A nanobody against a PqqD family protein

The nanobody covers a surface of a PqqD family protein from Kribbella deserti where a short, aromatic-rich strand lies beside a helix bearing leucines, histidines and an aspartate.

Target sequence: MADTATAAYSLPRYVYASITADGAMLLDTRRKGTWFTVNPTGAHLLRLLLAGATLDQAVTALAAFYGTDRTTIGIDMAHLATDLTLHGLLQQPAQVSGK

Starting nanobody sequence: QVQLQESGGGLVQAGGSLRLSCATSTHELSRMTVAWFRQAPGKEREFVAVLSISGIDADYANSVKNRFTISRDNAKNTVYLQMNSLKPEDTAVYYCAASYQMGLLRRLDEYANWGQGTQVTVSS

Nothing here is measured: all structures and outcomes are computed. Numbering runs sequentially along each chain, without an antibody scheme. Initially, the binder's CDR1 and CDR3 loops meet the target strand, Trp35 to Thr37, while CDR2 and part of CDR3 face the helix around target Asp83. Each round mutates the best design so far, called the reference.

The first round, S30I, is computed to weaken binding. Binder Ser30, in CDR1, only grazes target His87, and the isoleucine variant cannot be placed reliably. So slight a contact does not explain the loss.

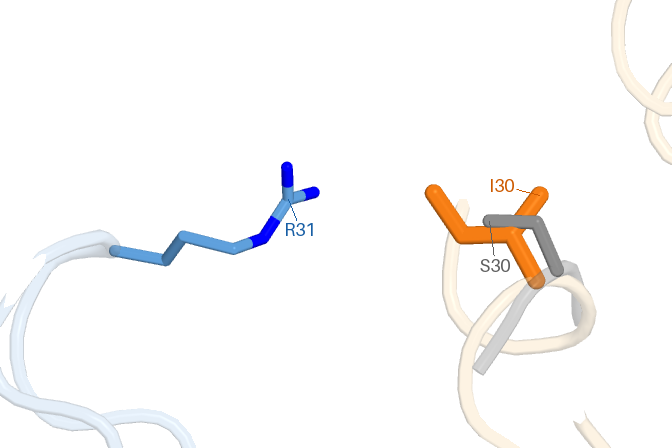
S30I is shown with target Arg31, the old side chain in gray, the new one in orange and the target in blue. Each close-up shows one of several predicted models, with close polar atoms joined by dashes; the text goes by what most predictions agree on, which may be fewer bonds.

For S54K/Q101T/R106N, the predicted outcome is a large loss of affinity. In the reference, binder Ser54 hydrogen-bonds to target Asp83, Gln101 rests against target Thr37, Val38 and Asn39, and Arg106 forms a salt bridge with target Asp76. The variant has no dependable pose, and the blame cannot be divided among its mutations.

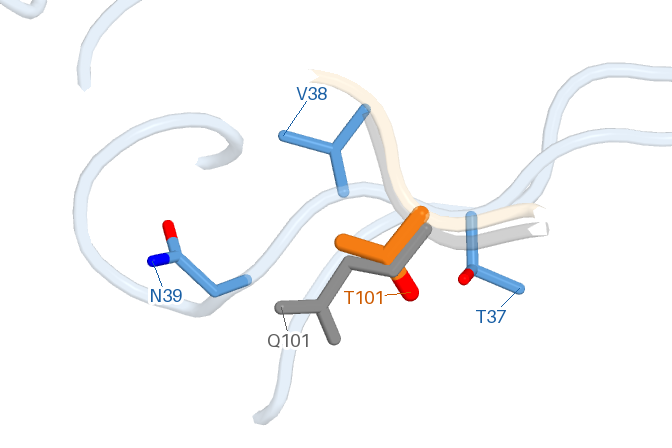
Q101T, with the variant laid onto the earlier pose, is shown with target Thr37, Val38 and Asn39.

Within CDR3, G103P sharply decreases predicted affinity. Binder Gly103 lightly brushes target Leu80 and Asp83, while the proline variant's placement is uncertain. Proline adds bulk and restricts the backbone, and this spot may tolerate neither.

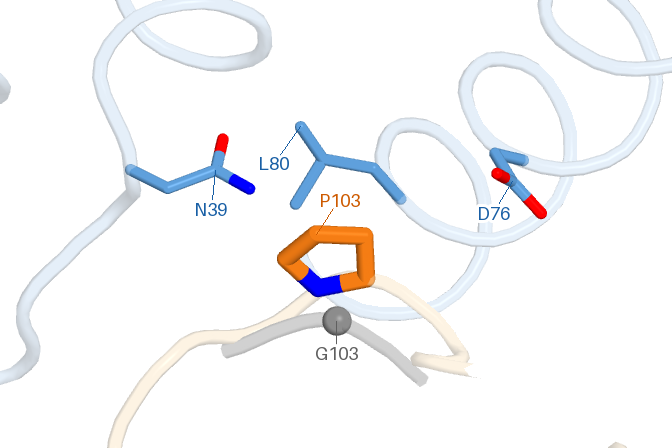
G103P is shown with target Asn39, Asp76 and Leu80.

The I53Y variant is expected to lose affinity. Binder Ile53 lies against target Phe36 and His87, with its backbone hydrogen-bonded to target Asp83. No trustworthy pose emerges with tyrosine, whose longer ring may fit poorly between strand and helix.

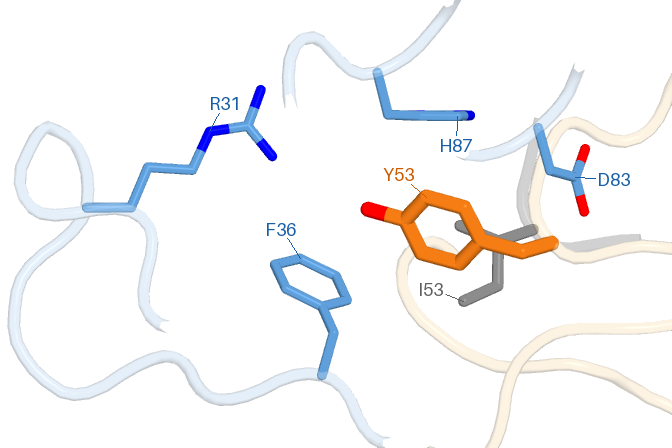
I53Y is shown with target Arg31, Phe36, Asp83 and His87.

Against the reference, G103F greatly lowers computed affinity. The glycine's light contact with the target helix gives way to an unresolved binding mode. Since proline and phenylalanine both fare badly, binder position 103 probably needs glycine's small size or backbone freedom.

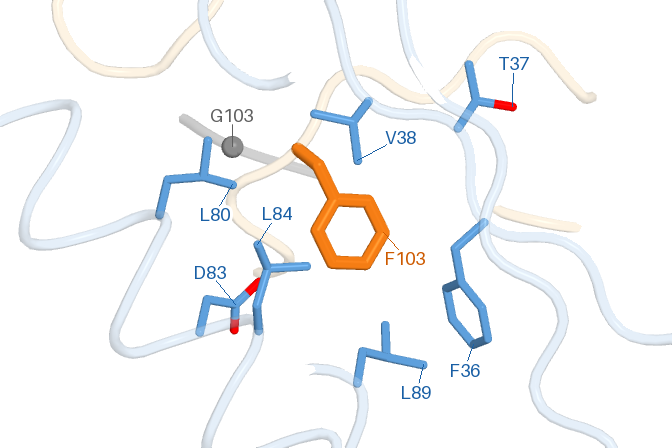
G103F is shown with target residues including Phe36, Leu80, Asp83 and Leu84.

After R31G, the binder is predicted to hold the target about as tightly as before. Binder Arg31 leans on target Thr34 and Phe36 and hydrogen-bonds to the backbone of target Trp35, whereas glycine merely skims target Phe36 and His87. The arginine's contacts apparently bring little net benefit. The starting design remains the reference.

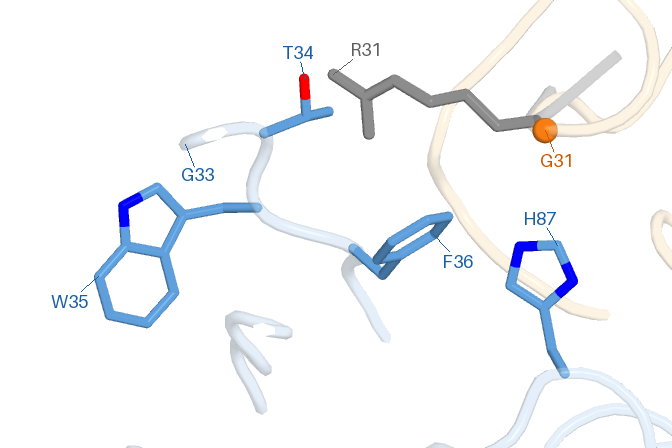
R31G is shown with target Gly33 through Phe36 and His87.

For D57Y, the computation gives tighter binding. Binder Asp57 touches and hydrogen-bonds to target His79; tyrosine lies against both His79 and Thr82, and its broad ring plausibly covers this helical surface better. Nearby, binder Ile53 and Ser54 lose their backbone hydrogen bonds to target Asp83, though Ile53 now packs against it. Binder Arg31 shifts its hydrogen bond from target Trp35 to Thr34. D57Y is carried forward.

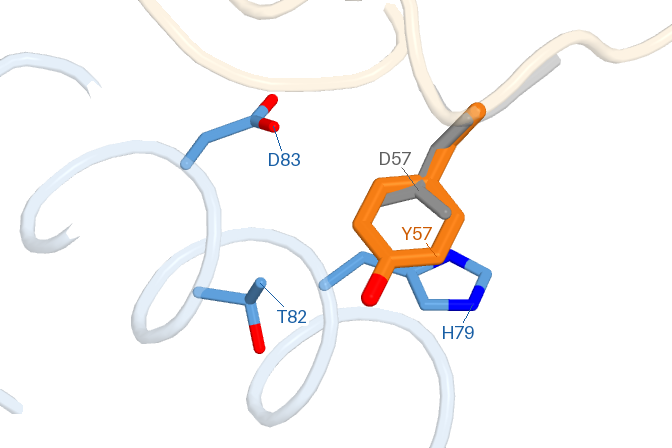
D57Y is shown with target His79, Thr82 and Asp83.

The predicted outcome of R31Y is a gain of affinity. The binder's new tyrosine gives up target Thr34, keeps Phe36, reaches His87, and both touches and hydrogen-bonds to the target's own Arg31. A ring with a hydroxyl seems well suited to this mix of aromatic and polar neighbors. Binder Ser30 also gains a backbone hydrogen bond to target His87, and binder Tyr100 a contact with target Phe36. R31Y joins the reference.

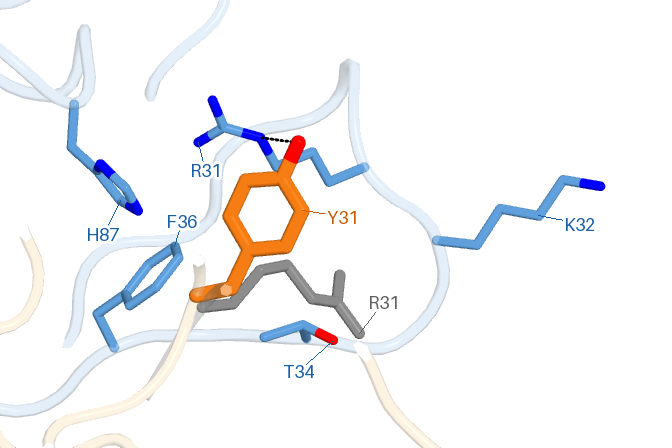
R31Y is shown with target Arg31, Lys32, Thr34, Phe36 and His87.

The combination Y31Q/S52A/S54Y decreases predicted affinity by a wide margin. It removes the binder's Tyr31 ring along with the hydroxyls of Ser52 and Ser54, both hydrogen-bonded to target Asp83. Leaving that carboxylate without its partners could be costly, but the variant has no reliable pose and no single mutation is isolated.

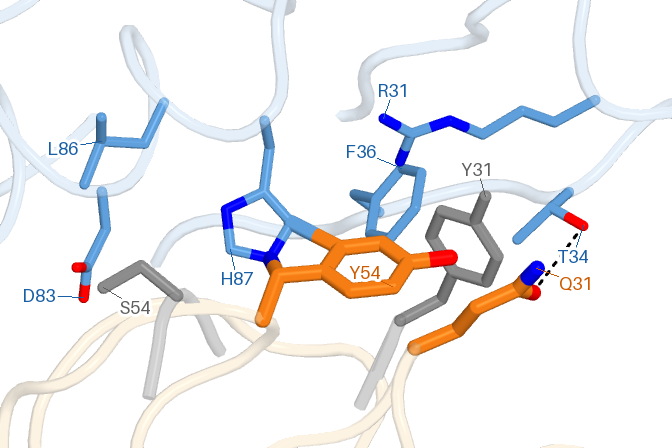
S54Y and Y31Q are shown with target residues including Arg31, Phe36, Asp83 and Leu86.

The L104Y variant is expected to keep roughly the affinity of the reference. Binder Leu104 by now scarcely reaches target His79, while tyrosine hydrogen-bonds to it and lies against both it and target Asp76. These added contacts bring no evident benefit, and leucine stays.

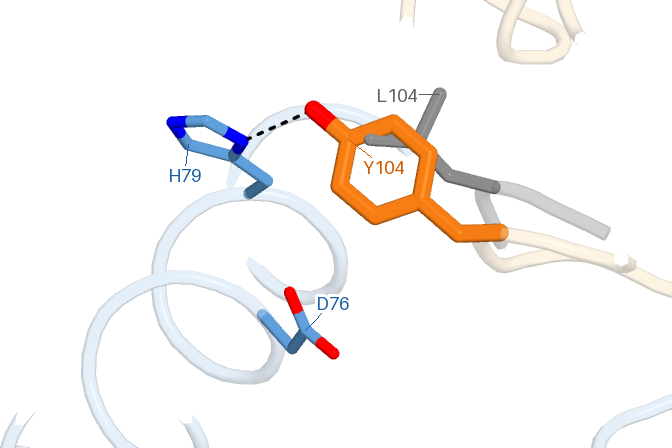
L104Y is shown with target Asp76 and His79.

With the reference as baseline, S54G lowers modelled affinity steeply. Binder Ser54 hydrogen-bonds to target Asp83 and nestles against it and Leu86. Glycine has only glancing contact with target Asp83 and His87, and binder Ile53 loses its packing against Asp83 too. This single mutation suggests that the serine matters both as a hydrogen-bond donor and in seating CDR2.

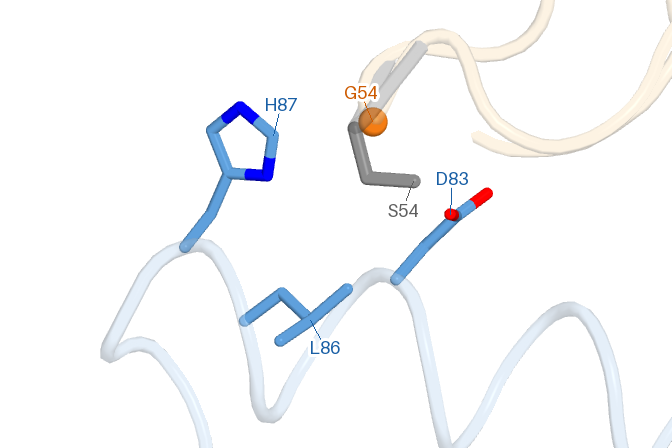
S54G is shown with target Asp83, Leu86 and His87.

After S52R/I56Y/Y57L, the binder's predicted hold is far looser. In the reference, binder Ser52 hydrogen-bonds to target Asp83, Ile56 touches target Leu86, and Tyr57 covers target His79 and Thr82, now with a hydrogen bond to the latter. The variant cannot be positioned with confidence. Crowding and lost hydrogen bonds are both plausible causes, but they cannot be separated.

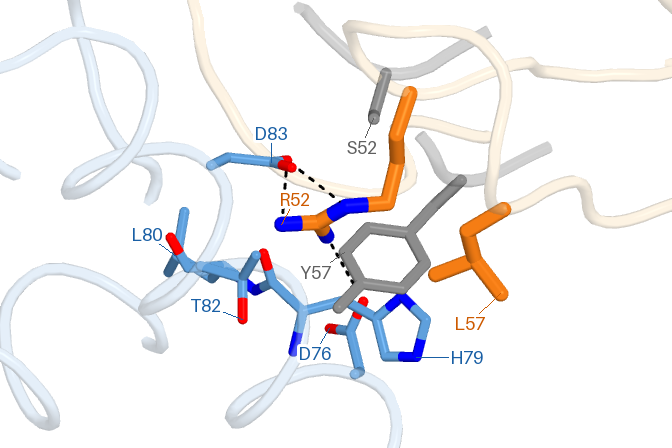
S52R and Y57L are shown with target Asp76, His79, Leu80, Thr82 and Asp83.

Tighter binding is computed for M102I. Binder Met102 contacts target Phe36, Asp83, Leu84 and Leu89. Isoleucine keeps Phe36 and Leu84, trades the others for target Leu80, and preserves the backbone-to-backbone hydrogen bond with target Thr37. A branched, less flexible side chain may fill this hydrophobic recess at a smaller cost in freedom of motion. Binder Tyr57 also gains contact with target Asp83, and M102I is retained.

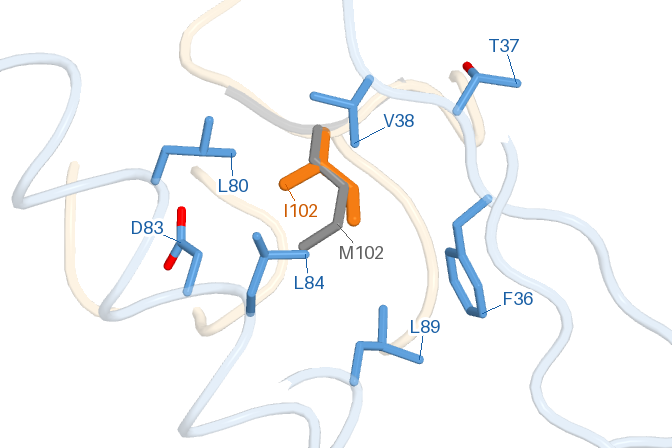
M102I is shown with target residues including Phe36, Thr37, Leu80 and Leu84.

For Y100K/L105P/D109E, the prediction is a gain of affinity. Binder Tyr100 rests on target Thr34 and Phe36; lysine lies against target Trp35 instead and keeps the backbone pairing with Thr37. An indole can suit lysine's long chain and positive charge. Binder Gln101 gains a backbone hydrogen bond to target Thr37, while packing is lost between binder Tyr31 and target His87, and between binder Ser54 and target Asp83 and Leu86. Binder positions 105 and 109 make no lasting target contact before or after, yet may shape the loop, so lysine cannot be credited alone. All three mutations enter the reference.

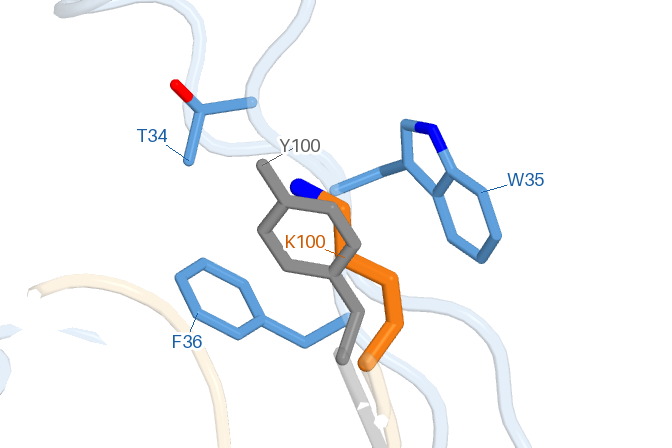
Y100K is shown with target Thr34, Trp35 and Phe36.

Within CDR2, S54H decreases predicted affinity. The binder exchanges serine's hydrogen bond to target Asp83 for histidine's contact with target Leu86. As with glycine, the likely cost is the missing hydroxyl beside the carboxylate, and serine stays.

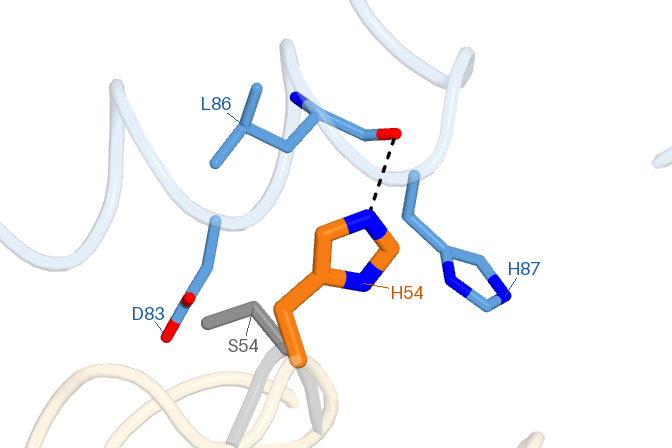
S54H is shown with target Asp83, Leu86 and His87.

The I56K variant is expected to bind about as well as the reference. Binder Ile56 now only grazes target Leu86, whereas lysine stretches along target Thr82 and Leu86. The position appears peripheral enough to accept a charge without profiting from the extra contact, and the mutation is not kept.

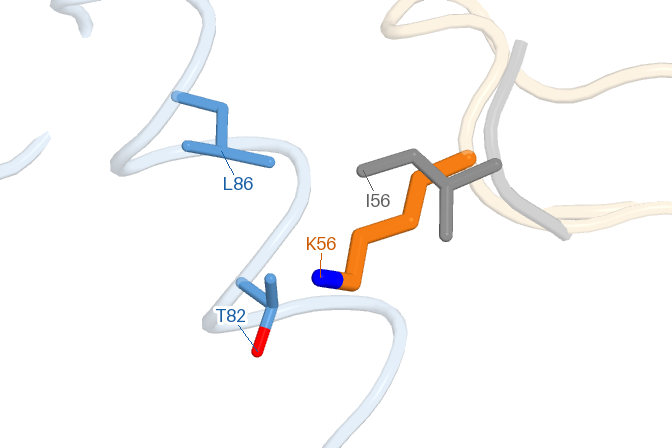
I56K is shown with target Thr82 and Leu86.

The best design overall carries R31Y/D57Y/Y100K/M102I/L105P/D109E. It is predicted to bind far better than the starting nanobody, and its interface is modelled with confidence.

Final sequence: QVQLQESGGGLVQAGGSLRLSCATSTHELSYMTVAWFRQAPGKEREFVAVLSISGIYADYANSVKNRFTISRDNAKNTVYLQMNSLKPEDTAVYYCAASKQIGLPRRLEEYANWGQGTQVTVSS

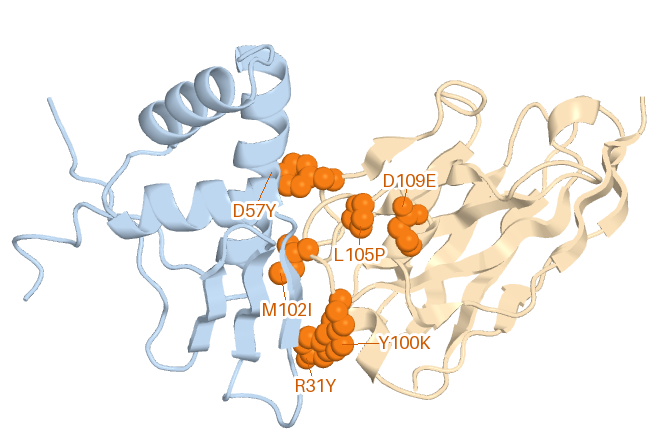
The whole final complex is shown with the target in pale blue, the binder in pale orange and side chains that differ from the start as orange spheres.

Along the target helix, the predictions favor small hydroxyl donors for target Asp83, supplied by binder Ser52 and Ser54, although only Ser54 is tested alone. Beside them, they favor isoleucine at binder position 53, bridging target Phe36 and His87, and tyrosine at 57, covering target His79 and Thr82.

Toward the strand, they favor tyrosine at binder position 31, against target Arg31 and Phe36, and a branched hydrophobic residue at 102, among target Phe36, Leu80 and Leu84. The backbone of binder residues 100 to 102 hydrogen-bonds to target Thr37. Binder Lys100 against target Trp35 is supported only in company with Pro105 and Glu109.

The predictions argue against replacing binder Ser54, putting proline or a bulky ring in place of Gly103, and introducing tyrosine at 53 or isoleucine at 30. Extra contacts from tyrosine at 104 or lysine at 56 leave predicted affinity about where it is.